# A nanobody against a coral sulfotransferase domain

One phenylalanine, on a helix of the target, was a meeting point for several side chains of the starting nanobody's CDR3 loop. The target was a sulfotransferase domain-containing protein from Astrocoeniina. Every structure and binding effect described here was predicted by computation, not measured.

Target: MSQLSPGPRLLHSHLTHDVIPQGEGDDERCKYIYIARNPKDVAVSFYEFMKEHGSLAGYNGPWEFFARLFATGKVSYGHWSDHVLGWWRHRDDPNVLFLKYEDLIKDLHSNVCTIAKFLGKQLSEDIITKIAEQCSFKGMKKNMSNYWVECTAQGPKLLRKGKIGDWKNYFTPEQNKMFENEVMNKLIGTGLEFDFEG

Starting nanobody: QVQLVESGGGSVQPGESLRLSCQASGRYFGNYSMAWYRQAPGKQRELVARIAIFGQTEYGDSAWGRFTISRDNTRNTVYLQMTSLNVEDTAVYYCNGILFFIGILPGLDEYWGRGTQVTVSS

The two are predicted to dock like this:
């Protein structure tokens, strides 16, 4: 029997699939939406976030060292691929929706429709279109003060480019080779691929 | 969710020492940046000490040289060793944890314990 308040609850978590609490029976199980992003853009985004939070014991070192920490699984929860592949293996479970950030950027409307169906919501095409417009990077940036009132100082940095490929402003050819060897190699044979270019 | 439980508070005389402990429940304790804050009566909560995920420490002005923060990731515990205590150290001491995480956008969550009283009086 569900322990939740009336209606589904939205939770934000970075736990792996094998440690996420699950309810009893298919009708009572929590639904999980997992959004993966290409690991180069993730590394850059995480570096900038931890640098901005240096006073909270984040990260104060250079990008080059952080990139190595990320690529070798020496960041706070280990290697990026372990987390992503844990969820990828369960992408066909009826209570799991696996999405790629790059697909959302390319066609937010279609993915809002997919999410609505996954959540069991019957939304009109007009409502889906409105949600997609309001949740686009342009829509979120336009409404930033309303969306990030408590995080105004951090809001612009969290929404920096809102596009694919920011990693190109940080990665050297040596770092690209390192990521191929230490990160992308772990995806070989899994069927999981990412768009680094947009 | 993580829960933080402080212990080790109590009453002592000036010049004495105390060791505070904070036990964290849940997984990924190594992912947390841990800290001790304190709040004396009538004052704002202030940082006492912080220990980063990678072990780097930071101390508030009132704690420098007298207090030492440390952590034991195998026991999911952070400690505050307090020495040379004086009356101005009387406060409720709070354990704080910050979880840095990555995904499509990075984030952090902040957690607080319920606090433990430290009283320094003659």
């Amino acid at each position: 029997m569900s322990q939740l308040s009336p209606g589904p609850r939205l939770l934000h978590s970075h736990l792996t699939h094998d440690v996420i609490p699950q309810g009893e029976g298919d009708d009572e199980r929590c639904k999980y939406i997992y959004i993966a992003r290409n690991p180069k853009d993730v590394a850059v985004s995480f570096y900038e976030f931890m640098k901005e939070h240096g006073s909270l014991a984040g990260y104060n070192g250079p990008w080059e060292f952080f990139a190595r920490l990320f690529a070798t699984g020496k960041v706070s929860y280990g290697h990026w691929s372990d987390h992503v592949l844990g969820w990828w293996r369960h992408r066909d479970d009826p209570n799991v929706l696996f999405l790629k950030y790059e697909d959302l950027i390319k066609d937010l409307h279609s993915n809002v429709c997919t999410i609505a169906k996954f959540l069991g919501k019957q939304l009109s095409e007009d409502i889906i279109t409105k949600i997609a417009e309001q949740c686009s990077f342009k829509g979120m940036k336009k409404n930033m003060s309303n969306y990030w009132v408590e995080c105004t100082a951090q809001g612009p940095k969290l929404l920096r480019k809102g596009k694919i490929g920011d990693w190109k402003n940080y990665f050297t050819p040596e770092q690209n080779k390192m990521f191929e060897n230490e990160v992308m190699n772990k995806l070989i044979g899994t069927g999981l691929e990412f768009d680094f270019e947009g | 969710q993580v829960q933080l439980v402080e212990s080790g508070g109590g009453s002592v005389q000036p010049g004495e020492s105390l060791r505070l402990s904070c036990q964290a429940s849940g997984r990924y304790f190594g992912n947390y940046s841990m800290a001790w804050y304190r709040q004396a009566p009538g004052k704002q909560r202030e940082l006492v000490a912080r220990i980063a995920i990678f072990g780097q420490t930071e101390y508030g002005d009132s704690a420098w040289g007298r207090f030492t923060i440390s952590r034991d990731n195998t026991r999911n515990t952070v400690y505050l060793q307090m020495t040379s205590l004086n009356v101005e150290d009387t406060a409720v001491y709070y354990c704080n944890g910050i979880l840095f995480f990555i995904g499509i956008l990075p984030g952090l969550d902040e957690y607080w314990g319920r606090g433990t009283q430290v009283t320094v009086s003659s």

That phenylalanine was Phe46. Numbering ran sequentially along each chain, without an antibody scheme. Each trial made replacements in the parent, the best nanobody up to that point.

## CDR3 and its neighboring loops

Trial 1 made F101L, where the binder's phenylalanine lay against target His12 and His14. With this replacement, the complex was predicted to hold much as before, and the parent stayed. Leucine kept only His14, suggesting that the ring was dispensable.

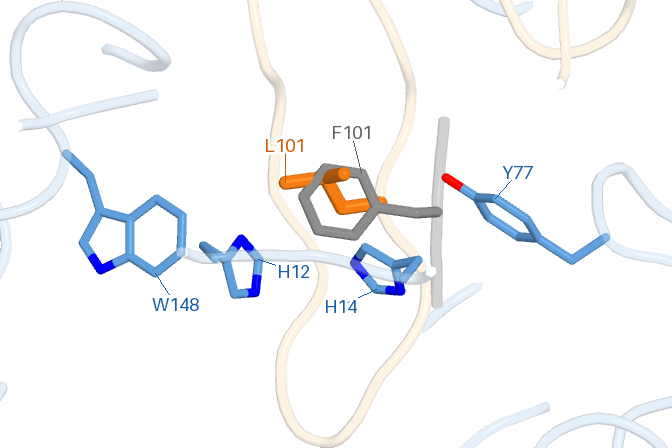
F101L near target His12 and His14, with the old side chain gray, the new one orange and target residues blue. Here and below, any dashes link polar atoms that lie close in one sampled model; the text goes by what most predictions agree on, which may be fewer bonds.

Trial 2 combined Y28D, R50V and F54Y. The old residues touched target Leu15, the Leu56–Ala57 pair, and Leu69, respectively. The variant was predicted to bind worse and was dropped. It had no reliable pose, so the cause remained unclear.

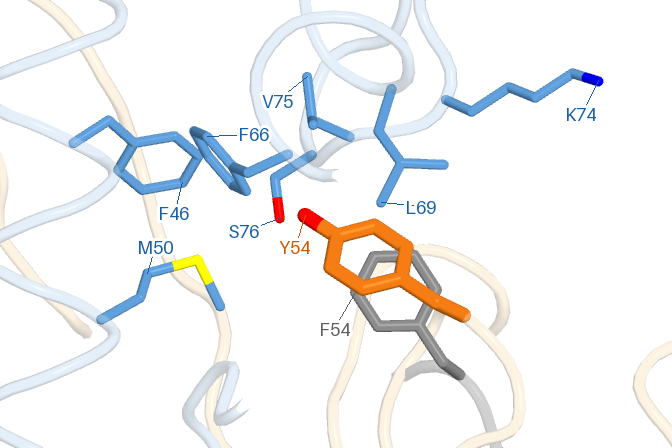
F54Y near target Met50, Phe66 and Leu69.

Trial 3 made I102L, where isoleucine rested on target Val42 and Phe46. The prediction classed it as affinity-neutral, and the parent stayed. Leucine kept both partners and added Ser76, apparently an even exchange between similar hydrocarbons.

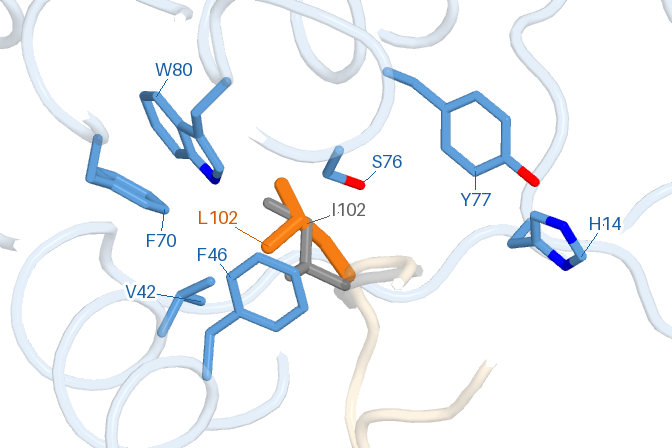
I102L among target Val42, Phe46 and Ser76.

Trial 4 made G107F, at a glycine that grazed target Phe49. Owing to this replacement, the modelled complex weakened, and the variant was discarded. The ring only brushed target His12 and Phe49, while contacts shifted elsewhere. Its bulk may have disturbed the loop for little return.

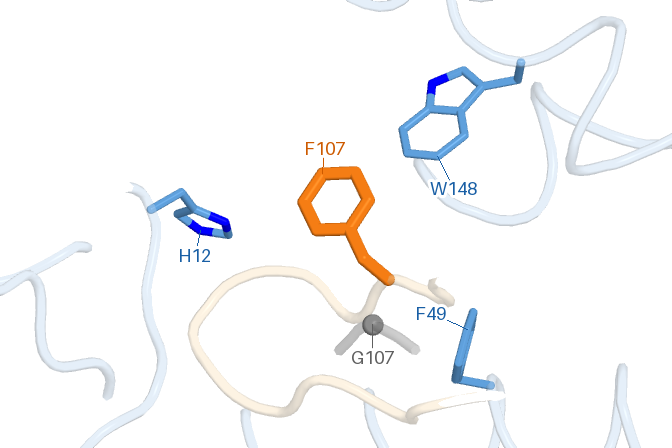
G107F near target His12, Phe49 and Trp148.

Trial 5 combined F100G, G107T and L108K. Binder Phe100 nestled among target Phe46, Phe49, Met50, His53 and Gly58; Gly107 skimmed Phe49, and Leu108 touched Phe49 and His53. This variant was predicted to bind far worse and was dropped. No dependable pose emerged. Removing so well-surrounded a ring was a plausible cause, though not an isolated one.

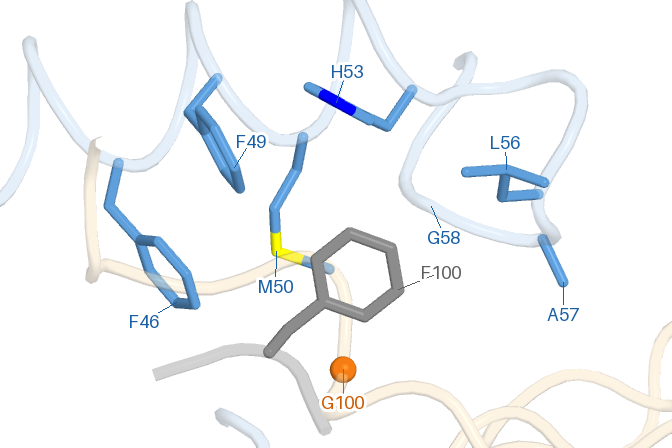
F100G laid onto the parent's pose, near target Phe46, Phe49 and Met50.

Trial 6 combined N31Y, I51V and F101D. Binder Asn31 touched target Ser76 and Tyr77, hydrogen-bonding to the latter's backbone; Ile51 grazed Ala57, and Phe101 met His12 and His14. The set was predicted to reduce affinity and was not kept. The pose moved: Tyr31 touched target Tyr77 without the hydrogen bond, Val51 had no steady partner, and Asp101 hydrogen-bonded to target His12. That new bond apparently could not offset the losses.

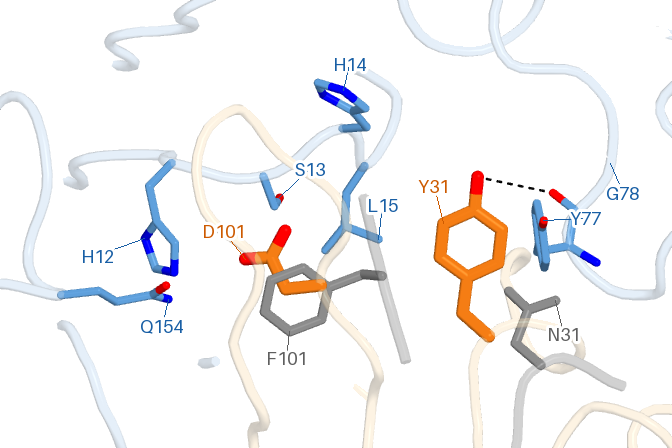
N31Y and F101D near target His12, His14 and Tyr77.

## Around target Phe46 and Ile35

Trial 7 made I102H, again replacing the isoleucine on target Val42 and Phe46. Owing to this replacement, the predicted complex strengthened, and the variant became the parent. Histidine kept those contacts and reached target Phe70 and Trp80, although binder Ser33 lost its hydrogen bond to the target's Leu56 backbone. A flat ring probably suited this aromatic pocket better than a branched chain.

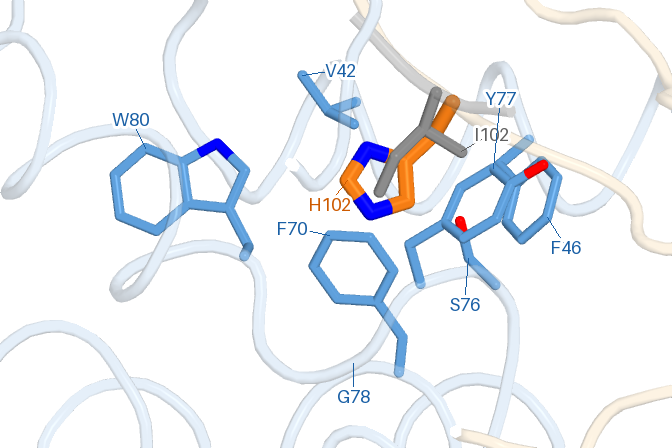
I102H among target Val42, Phe46, Phe70 and Trp80.

Trial 8 combined F100K, F101Y and I104V. Binder Phe100 occupied its usual patch, now with a backbone hydrogen bond to target Ser76; Phe101 touched target Tyr77, and Ile104 touched target Ile35 and Tyr101. The variant was expected to bind far worse and was rejected. Its pose was uncertain. A charge in the largely nonpolar patch was the natural suspect, but was not tested alone.

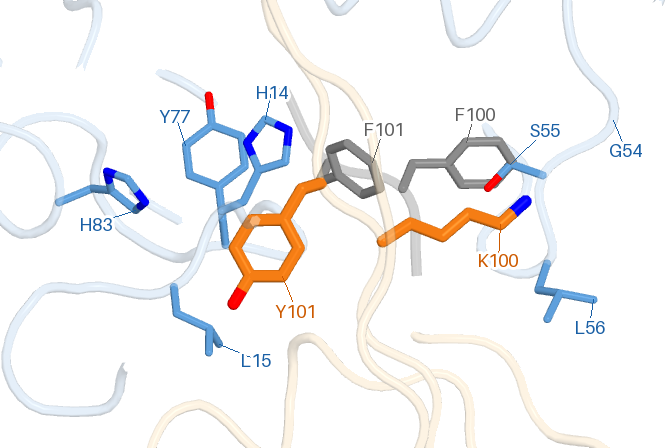
F100K and F101Y, with target His14, Leu56 and Tyr77.

Trial 9 combined G30S, I104V and L105I. Binder Gly30 had no steady partner, Ile104 lay on target Ile35 and Tyr101, and Leu105 on target Leu158. The prediction classed the set as affinity-enhancing, and it became the parent. Ser30 still made no steady contact, Val104 kept the same partners, and Ile105 only grazed Leu158. These contacts did not explain the gain.

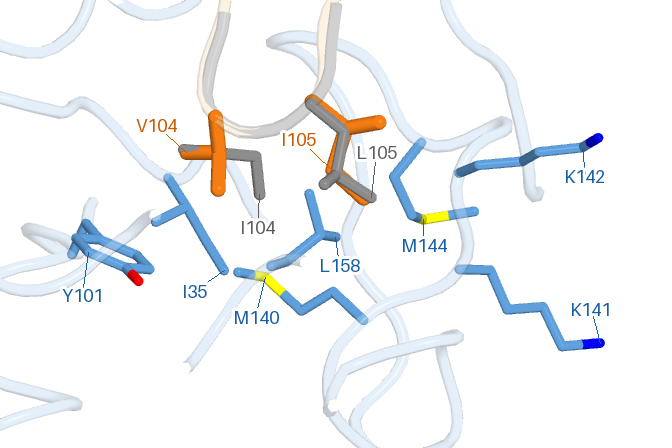
I104V and L105I near target Ile35, Tyr101 and Leu158.

Trial 10 combined Y28V, F100W and H102Y. Binder Tyr28 lay on target Tyr77 and Gly78 and hydrogen-bonded to the Tyr77 backbone, while Phe100 and His102 filled their respective sites beside target Phe46. With these replacements, the modelled complex weakened, so the parent stayed. Both larger rings kept their partners, Trp100 adding target Leu56 and Tyr102 a hydrogen bond to the target's Gly78 backbone. Val28, however, lost contact. Either that loss or crowding by the rings could have been responsible.

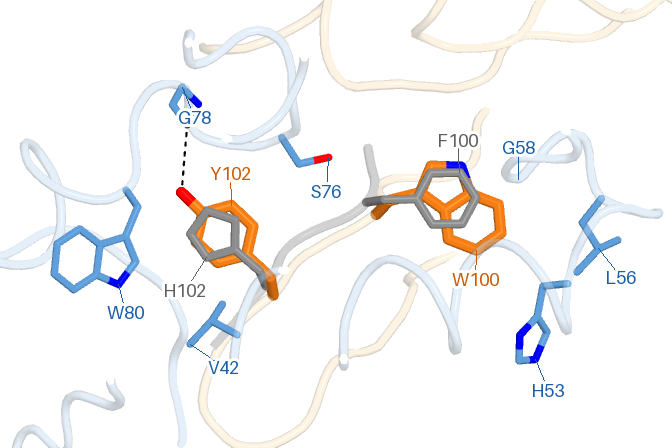
F100W and H102Y near target Val42, Leu56, Gly78 and Trp80.

## Along target Leu56 and Tyr77

Trial 11 combined S33A, F101L and G107S. Binder Ser33 again hydrogen-bonded to the target's Leu56 backbone, Phe101 touched target His14 and Tyr77, and Gly107 skimmed Phe49. The variant was predicted to bind better and became the parent. Leu101 kept its partners, and Ser107 brushed target His12 and Phe49. Binder Ala33 and Ala52 now rested on target Leu56, and binder Ile53 formed backbone-to-backbone hydrogen bonds with Leu56 and Ala57. A smaller, nonpolar residue 33 may have let CDR2 settle closer, though no single replacement could be credited.

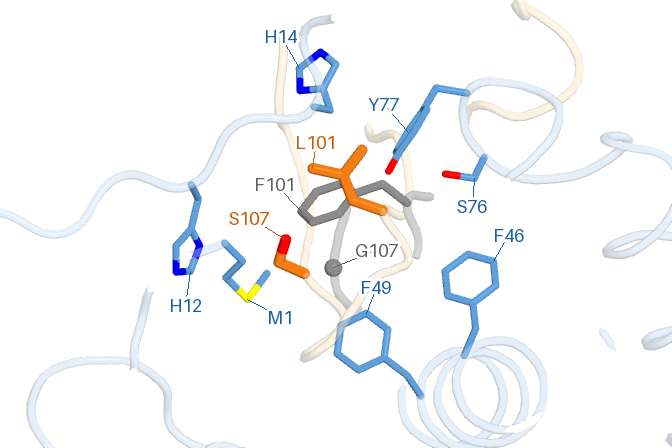
F101L and G107S near target His12, His14, Phe49 and Tyr77.

Trial 12 combined N31F, F54W and Q56H. Binder Asn31 touched target Val75 and Ser76, hydrogen-bonding to the latter's backbone. Phe54 lay on target Gly58, Tyr59 and Leu69, its backbone bonded to Ala57, and Gln56 touched Gly58. The set was computed to reduce affinity and was dropped. Phe31 added target Tyr77 but lost its hydrogen bond, Trp54 traded the Ala57 bond for one to the Lys74 backbone, and His56 lost contact. Binder Ala33 and Ala52 also left target Leu56, suggesting that bulk had unsettled the fit.

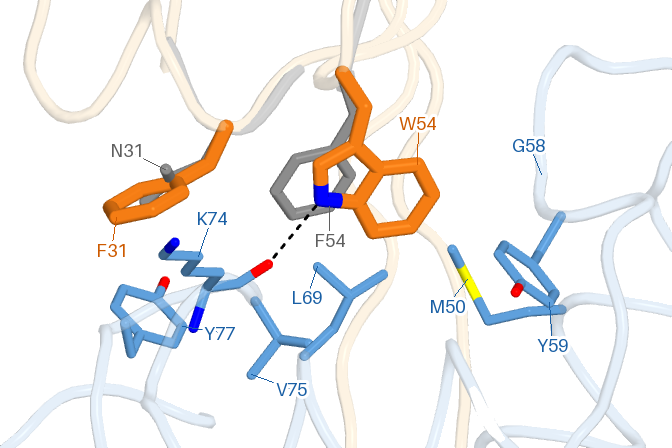
F54W and N31F near target Tyr59, Leu69 and Val75, with the parent laid onto the new pose.

## The CDR3 turn and the aromatic pocket

Trial 13 combined I53V, G103N and P106Q. Binder Ile53 lay on target Ala57, its backbone bonded to Leu56 and Ala57; Gly103 grazed Val42, and Pro106 rested on Phe49. Owing to these replacements, the predicted complex weakened greatly, and the parent stayed. Val53 kept its contacts, Asn103 brushed target His14, Tyr34, Ile35 and His83, and Gln106 added a hydrogen bond to target Ser45, but the pose shifted. Glycine permits tight turns and proline restrains them, so the loop may have lost its shape.

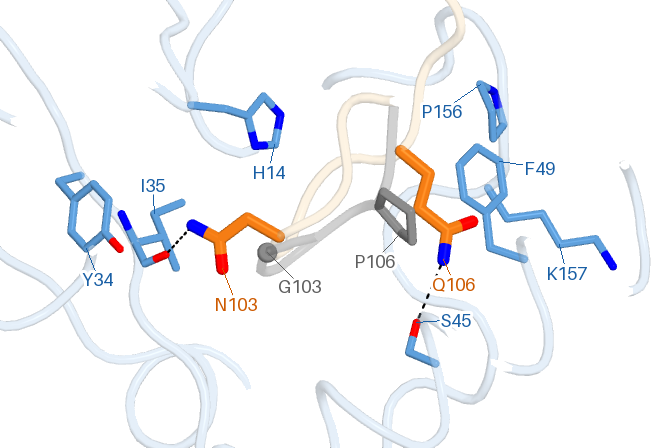
P106Q and G103N near target Ile35, Ser45 and Phe49.

Trial 14 made L101K, where leucine touched target His14 and Tyr77. The variant was predicted to bind about as well and was not adopted. Lysine kept only Tyr77; presumably its charged tip could escape into solvent.

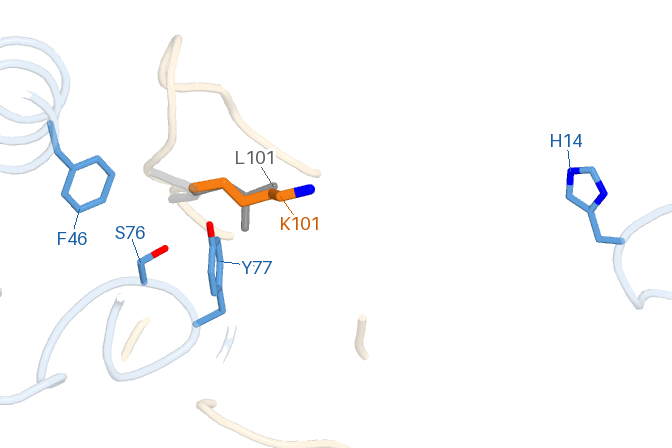
L101K near target His14 and Tyr77.

Trial 15 made H102V, where histidine met target Val42, Phe46, Phe70, Tyr77 and Trp80. The prediction classed it as affinity-reducing, and it was discarded. Valine touched Phe46, Ser76 and Tyr77 but lost Val42, Phe70 and Trp80, probably being too short to fill the pocket.

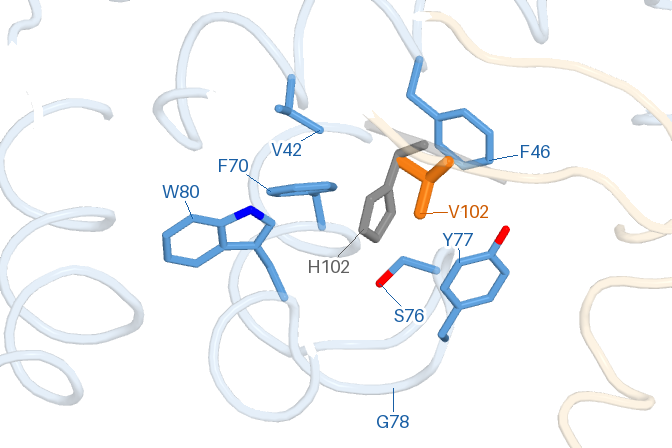
H102V among target Val42, Phe46, Phe70 and Trp80.

## What the target asked of a binder

The best design came from trial 11 and carried G30S, S33A, F101L, I102H, I104V, L105I and G107S. It had a confidently modelled interface and was predicted to bind far better than the start.

Final nanobody: QVQLVESGGGSVQPGESLRLSCQASGRYFSNYAMAWYRQAPGKQRELVARIAIFGQTEYGDSAWGRFTISRDNTRNTVYLQMTSLNVEDTAVYYCNGILFLHGVIPSLDEYWGRGTQVTVSS

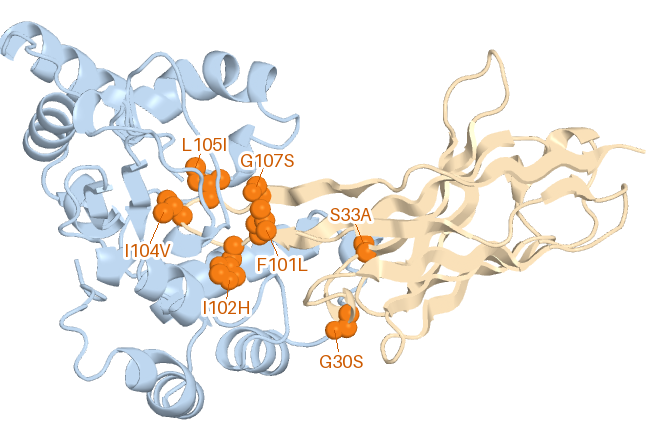
The final complex, with the target pale blue, the binder pale orange and side chains differing from the start as orange spheres.

The predictions favored two binder rings beside target Phe46: Phe100 toward Phe49 and Met50, and His102 toward Phe70 and Trp80. Only the histidine's advantage was shown in isolation. They also favored designs with small alanines on target Leu56, the CDR2 backbone paired with Leu56 and Ala57, binder Tyr28 and Asn31 along target Val75 to Gly78, and an aliphatic residue 104 on target Ile35. Binder position 101 accepted phenylalanine, leucine or lysine.

The predictions disfavored valine at binder position 102 and phenylalanine at 107. Less certainly, since these replacements came in groups, they argued against removing or charging the ring at 100, enlarging residues 31 and 54, or giving up Gly103 and Pro106.